An arginine on one helix of the target, within reach of a glycine-rich loop, gave this site its most distinctive feature. The target was a YbaB/EbfC family nucleoid-associated protein from Crocinitomicaceae, possibly a single domain of it, and the binder was an 84-residue minibinder with three helices. All structures here were computer models, and every effect on binding was predicted from them, not measured.

Target sequence: MNQKMFGFDQKAMMLQMQQALEESKNRLEQAVVSGESGGGLVCIELNGNRKLKSLTINTPIQTMEKEDLEDLLAIALERALEKANALNDQEVSSSARQFIPGL

Starting binder: SDKFLPGETLKEYIARSKRELAERSAEEQDAEFAERSARLLRKADAWVERLVAAGASEEEVLKARLARAFLAKLIKQPAPPGLQ

Folding the sequences together gives this model.
Amino acid sequence: MNQKMFGFDQKAMMLQMQQALEESKNRLEQAVVSGESGGGLVCIELNGNRKLKSLTINTPIQTMEKEDLEDLLAIALERALEKANALNDQEVSSSARQFIPGL
Amino acid sequence: SDKFLPGETLKEYIARSKRELAERSAEEQDAEFAERSARLLRKADAWVERLVAAGASEEEVLKARLARAFLAKLIKQPAPPGLQ
């Protein structure tokens, strides 16, 4: 018995899914999210794969305590990570929806 | 919120932001992700079961099983190296 059933090509579907997986990885790589703190004093950008794209401090650092700056950096980073995680969750659902109705 | 509240000082902003982030512990976030992922997999498994129960063709059942395997791969994609 060949691997085809009534016009269905299992290999072609598996290749389609492999392509969708690669396209999903690429979309996450290209997407950018940001976390901010201090009303914009610190902005950290990550891509959907949680790689750092930029870190910006929008004030002269001489005007604030070291500990405050460190706290603002940590807050911005955690917020950016939360957004990257949410983007990944959305990507899983949307990509799976291509093949699974009702997701 | 990323924004200052009316009249809020920088120290107050930092303290509030830290409390908000601490209320969402990494362990709780990991558990929430695991539960959402499990729910998606259960929906995919239920779809396969519904097709079998309805007498769907071997082709349609196989498509559904392949789609379930694809979802598992999406969930298990390794995270790239993060901030170091």

The binder's first helix lay along the target's Asp68 to Arg79, while its third covered a greasy patch including Met17, Leu21 and Phe99. Below, the residues being changed belong to the binder, and the partners they touched belong to the target.

The first trial put valine in place of Leu21, which touched Ile75 and Glu78, and arginine in place of Gln77, which touched the target's Leu21 and Lys25. The pair was expected to help and became the best design so far. Valine kept only Glu78, while arginine hydrogen-bonded to Ser24. Its longer reach may have mattered, though neither change was tested alone.

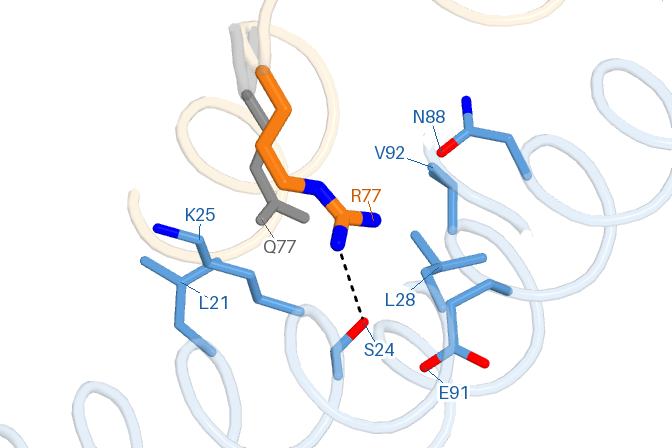
Arginine in place of Gln77 near the target's Leu21, Ser24 and Lys25, with the old side chain gray, the new one orange and target residues blue. Each close-up shows one of several predicted models, with close polar atoms joined by dashes; the discussion ignores those that don't recur across predictions.

The second trial used isoleucine in place of Phe4, which lay over Gly38 and Gly39, and valine in place of Leu40, which grazed Val92, Ser93 and Leu103. This was expected to hurt and was dropped. Valine met Leu103, but isoleucine reached only Gly38, and the binder's Asp2 lost contacts with the same loop, suggesting a looser fit there.

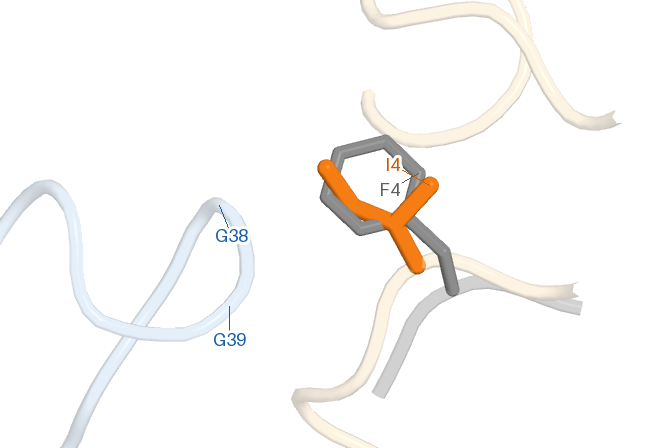
Isoleucine in place of Phe4 beside the target's Gly38 and Gly39.

Next came histidine in place of Arg36, which formed a salt bridge with Asp89, and alanine in place of Lys73, which touched the target's Leu21. Together they were expected to help, and both were carried forward. Histidine hydrogen-bonded to Asp89, and alanine still touched Leu21. The binder's Leu71 gained Ala96, so trimming a long, charged side chain may have let the third helix settle closer.

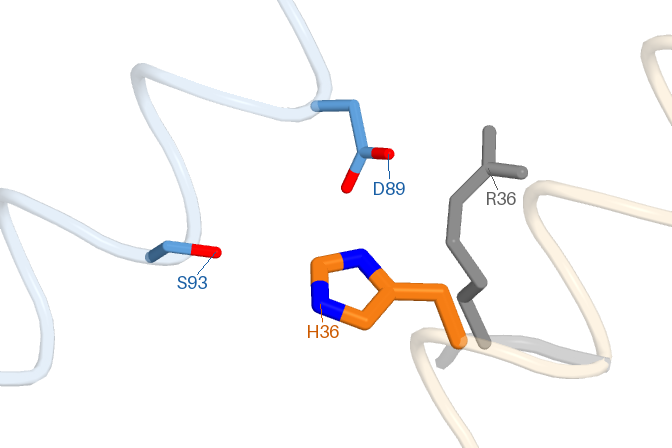
Histidine in place of Arg36 near the target's Asp89 and Ser93.

Trial four combined alanine in place of Ser1, which had no steady partner, with histidine in place of Pro80, which touched Asn49 and Lys51. No real difference was expected, so neither was kept. Alanine found no partner either, and histidine retained Lys51. These positions near the chain ends seemed to contribute little.

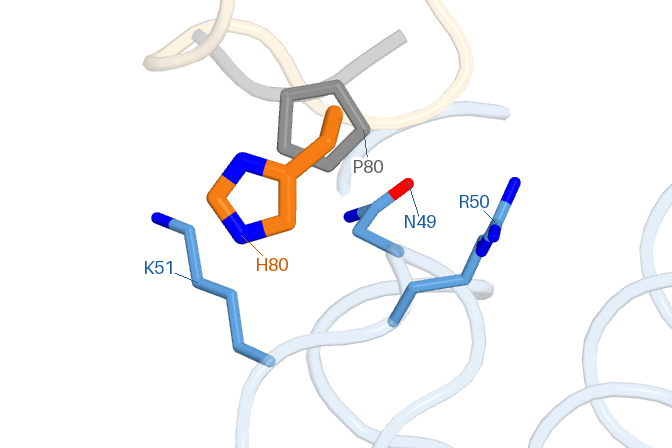
Histidine in place of Pro80 beside the target's Asn49, Arg50 and Lys51.

In trial five, glutamine in place of Lys11, which salt-bridged to Glu65 and Asp68, accompanied arginine in place of Glu59, which touched Phe8. Predicted binding held level, and the best design so far stood. Glutamine hydrogen-bonded to Asp68, while arginine met Met13 and paired with Asp9. Charge pairing gained at one end may have offset its loss at the other.

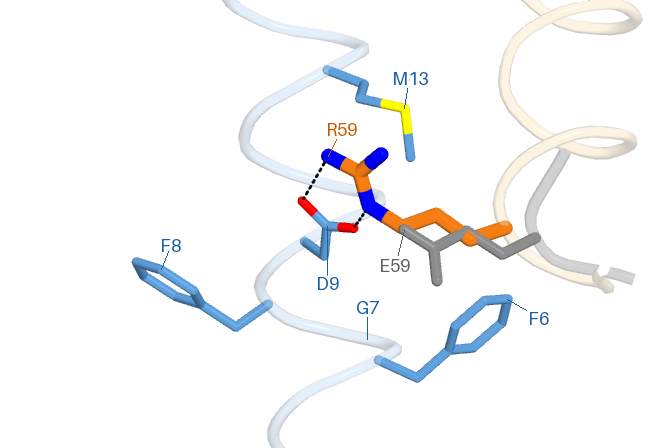
Arginine in place of Glu59 near the target's Phe8, Asp9 and Met13.

Trial six placed phenylalanine in place of Ala67, which touched Phe99 and Ile100, and glutamine in place of Phe70, which spanned Met17, Ala20, Leu21, Ser95, Ala96 and Phe99. The pair was expected to hurt badly and was discarded. Glutamine kept only the Met17 to Leu21 side, while the new ring took over much of the rest. Burying a polar amide among greasy groups was a plausible cost, as was crowding at position 67.

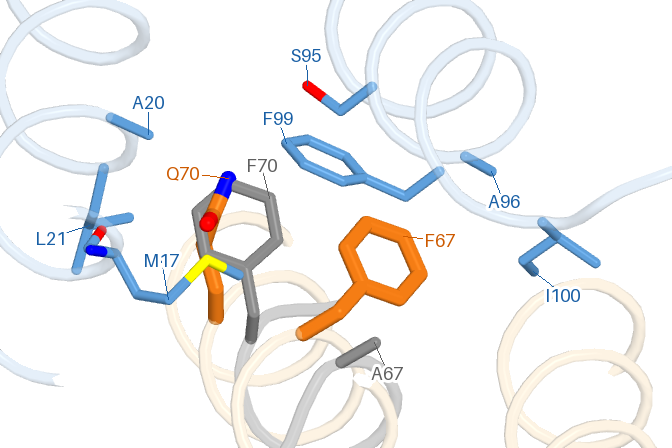
Glutamine in place of Phe70 and phenylalanine in place of Ala67, amid the target's Met17, Leu21, Phe99 and Ile100.

Trial seven brought tyrosine in place of Phe4 on the glycine loop, tyrosine in place of Phe70 on the greasy patch, and threonine in place of Ile75, which grazed Val92. These were expected to hurt and were not kept. Both rings held most or all of their partners, and threonine touched Val92, but the binder's His36 and Arg77 lost their hydrogen bonds to Asp89 and Ser24. A hydroxyl at position 70 may have suited its oily surroundings poorly.

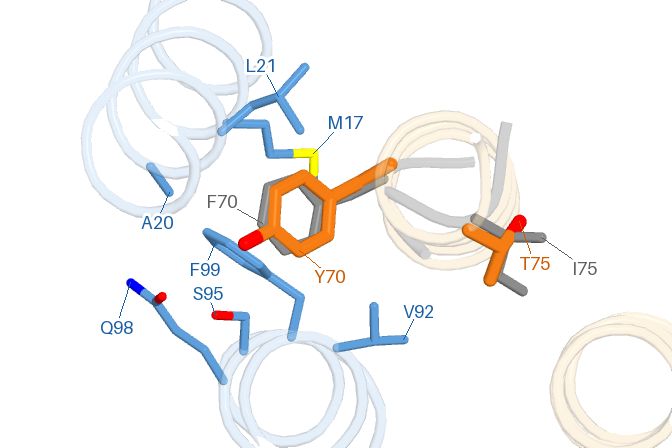
Tyrosine in place of Phe70 and threonine in place of Ile75, near the target's Met17, Leu21, Val92 and Phe99.

Trial eight tested phenylalanine in place of Ser17, which touched Ile75 and hydrogen-bonded to Arg79, and glutamine in place of Trp47, which rested on Ile100 and Pro101. The changes were expected to hurt greatly, ruling them out. Phenylalanine touched Ile75, Glu78 and Arg79 without the hydrogen bond, and the binder's Glu20 lost its salt bridge to Arg79. Glutamine found no steady partner. Either disturbed polar pairing or lost hydrophobic cover could explain the drop.

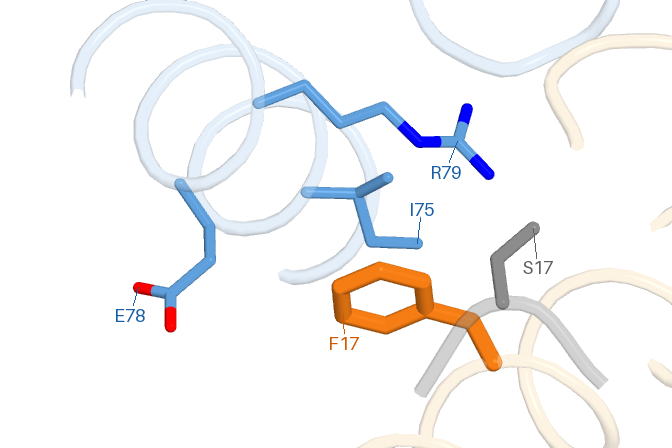
Phenylalanine in place of Ser17 against the target's Ile75, Glu78 and Arg79.

Trial nine introduced asparagine in place of Asp2, which sat against the like-charged Glu36, plus valine in place of Glu28 and asparagine in place of Pro78, neither of which had a steady partner. The trio was expected to help and gave a new best design so far. Asn2 hydrogen-bonded to Glu36 and, backbone to backbone, to Gly39. Asn78 reached Asn88 and Val92, while Val28 stayed free. Relieved repulsion and added contact were both plausible reasons.

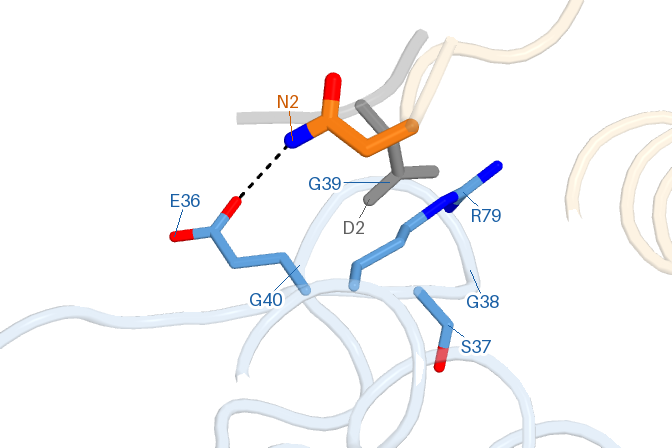
Asparagine in place of Asp2 near the target's Glu36, Gly39 and Arg79.

Trial ten paired alanine in place of Lys18, the salt-bridge partner of Asp71, with leucine in place of Phe70 on the greasy patch. This was expected neither to help nor to hurt, and was set aside. Alanine only brushed Ile75, while leucine held Met17, Leu21 and Phe99. Set beside glutamine and tyrosine, this suggested that position 70 needed nonpolar character more than a ring.

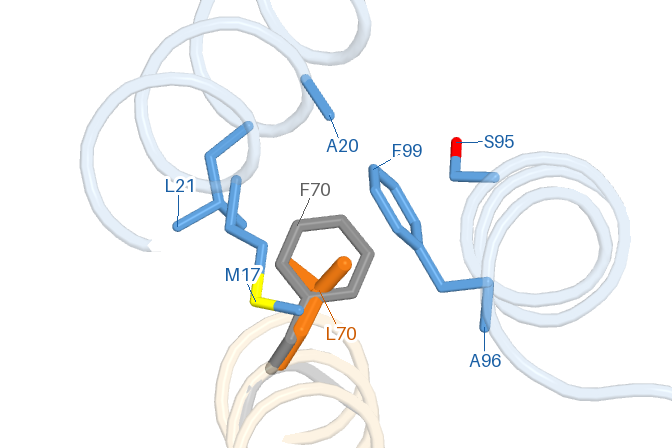
Leucine in place of Phe70 among the target's Met17, Leu21 and Phe99.

Trial eleven had tyrosine in place of Glu20, which paired with Arg79, and glutamine in place of Leu66, which touched Met13, Met14 and Met17. The prediction hardly moved, and neither change stayed. Tyrosine just reached Glu82, and glutamine kept only Met17. The contacts did not explain why these losses cost so little.

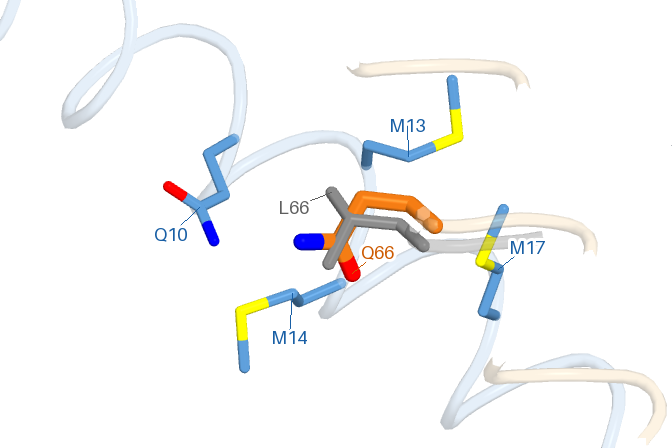
Glutamine in place of Leu66 near the target's Met13, Met14 and Met17.

Trial twelve joined tyrosine in place of His36, which hydrogen-bonded to Asp89, proline in place of Leu40, lightly touching Val92, Ser93 and Leu103, and tyrosine in place of Glu59, close to the like-charged Asp9. The set was expected to hurt severely and was abandoned. Tyr59 met Phe8, but Tyr36 lost the hydrogen bond and proline only skimmed Leu103. Proline lacks the backbone hydrogen that a helix relies on, so it may also have distorted the second helix.

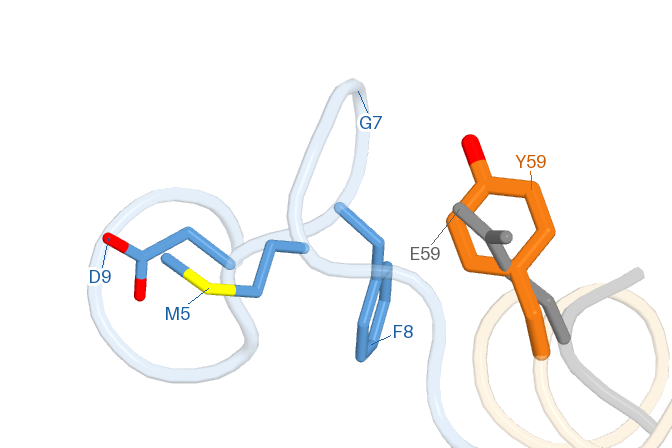
Tyrosine in place of Glu59 near the target's Phe8 and Asp9.

Trial thirteen used asparagine in place of Phe33, which covered Asp89 and Val92, phenylalanine in place of the lightly engaged Leu40, and arginine in place of Asn78, which touched Asn88 and Val92. These were expected to hurt, leaving the best design so far unchanged. Arginine added a salt bridge to Asp89, and Phe40 met Ser93 and Leu103, but Asn33 lost Val92. Losing that nonpolar contact, or fitting poorly at position 40, may have outweighed the gains.

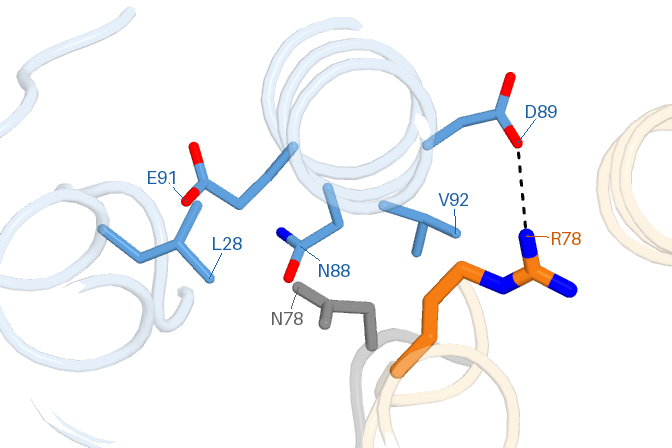
Arginine in place of Asn78 near the target's Asn88, Asp89 and Val92.

In trial fourteen came glutamine in place of Ser1, whose backbone now hydrogen-bonded to Arg79, and tyrosine in place of Leu62, which touched Phe6 and Gln10. Little effect was expected, and they were not adopted. The backbone bond survived, as it needed no particular side chain, and tyrosine traded Phe6 for Phe8 and Met13, apparently an even exchange.

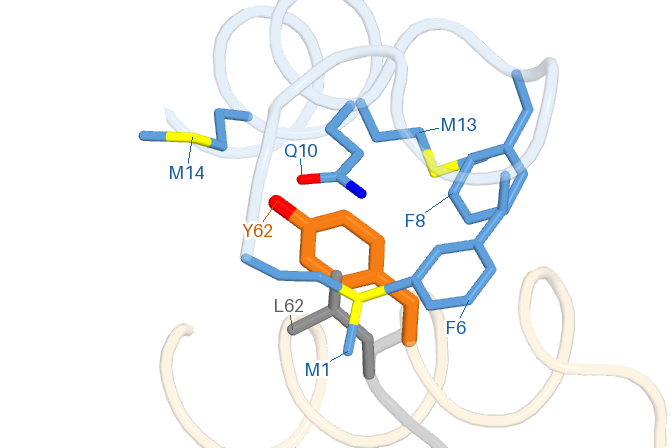
Tyrosine in place of Leu62 near the target's Phe6, Phe8, Gln10 and Met13.

Trial fifteen set methionine in place of Leu10, which touched Asp68 and Leu72, and leucine in place of Ala67, beside Phe99 and Ile100. The result was a predicted tie, so nothing was carried forward. Methionine kept the same partners and leucine added Met13, but the binder's Phe70 and Leu71 lost Ala96. Extra bulk may simply have shifted contact around.

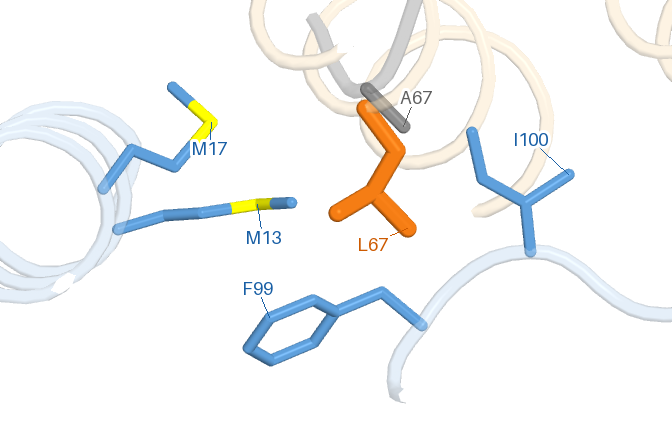
Leucine in place of Ala67 near the target's Met13, Phe99 and Ile100.

Trial sixteen tried glutamine in place of Phe4 over Gly38 and Gly39, and glycine in place of Leu74, which touched Leu21, Val92, Ser95 and Ala96. Binding was expected to stay much the same, and the changes were left behind. Glutamine had no steady partner, and glycine merely grazed Val92. The contacts did not explain this tolerance, which cautioned against blaming position 4 for the earlier setbacks.

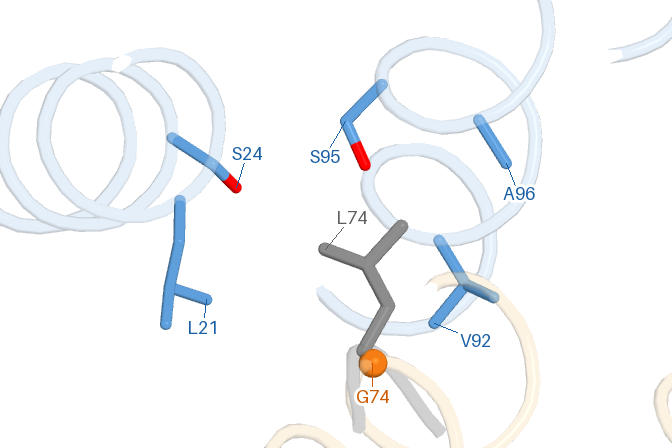
Glycine in place of Leu74 near the target's Leu21, Val92, Ser95 and Ala96.

Trial seventeen combined leucine in place of Lys11, paired with Glu65 and Asp68, methionine in place of Arg24, paired with Glu82, and phenylalanine in place of Asn78, beside Asn88 and Val92. No net help or harm was expected, and none was kept. The salt bridges vanished, while phenylalanine spread across Leu21, Ser24, Lys25, Leu28 and Val92. The binder's Phe70 and Leu74 lost the target's Leu21, so gains and losses may have cancelled.

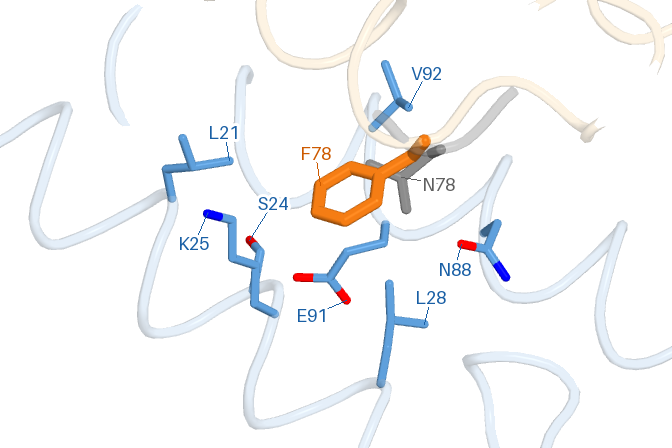
Phenylalanine in place of Asn78 near the target's Leu21, Lys25, Leu28 and Val92.

The overall best came from trial nine and carried Asn2, Val21, Val28, His36, Ala73, Arg77 and Asn78. It was expected to bind far better than the start, with a confidently modelled interface.

Final binder: SNKFLPGETLKEYIARSKREVAERSAEVQDAEFAEHSARLLRKADAWVERLVAAGASEEEVLKARLARAFLAALIKRNAPPGLQ

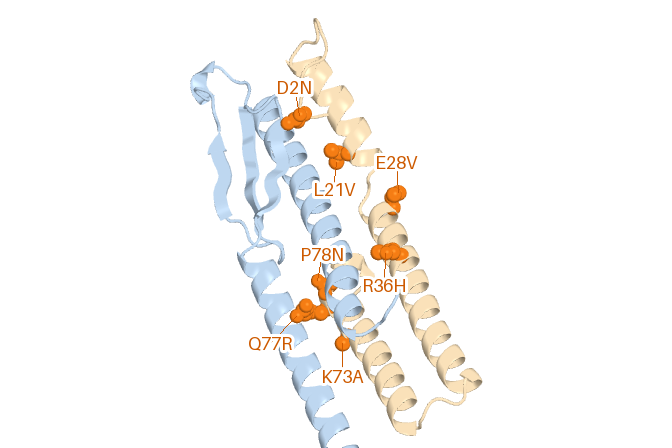
The final complex, with the target pale blue, the binder pale orange and side chains that differ from the start as orange spheres.

The predictions favored a binder that covered the target's Met17, Leu21, Phe99 and Ile100 with nonpolar side chains: phenylalanine or leucine at binder position 70, alanine or leucine at 67, and tryptophan at 47. Around the target's Arg79 and Glu36, they favored hydrogen-bonding partners, with a small serine at binder position 17 and a neutral asparagine at 2. Near the target's Asp89 and Val92, the favored binder residues were Phe33, His36 and Leu40, with Ala73 and Arg77 by the target's Leu21. Individual salt bridges from binder positions 11, 18, 20 and 24 appeared dispensable. Because changes always came in groups, each preference remained an inference, but the predictions argued against polar groups at 70, large rings at 17 or 67, loss of the ring at 33 or 47, and proline inside the second helix.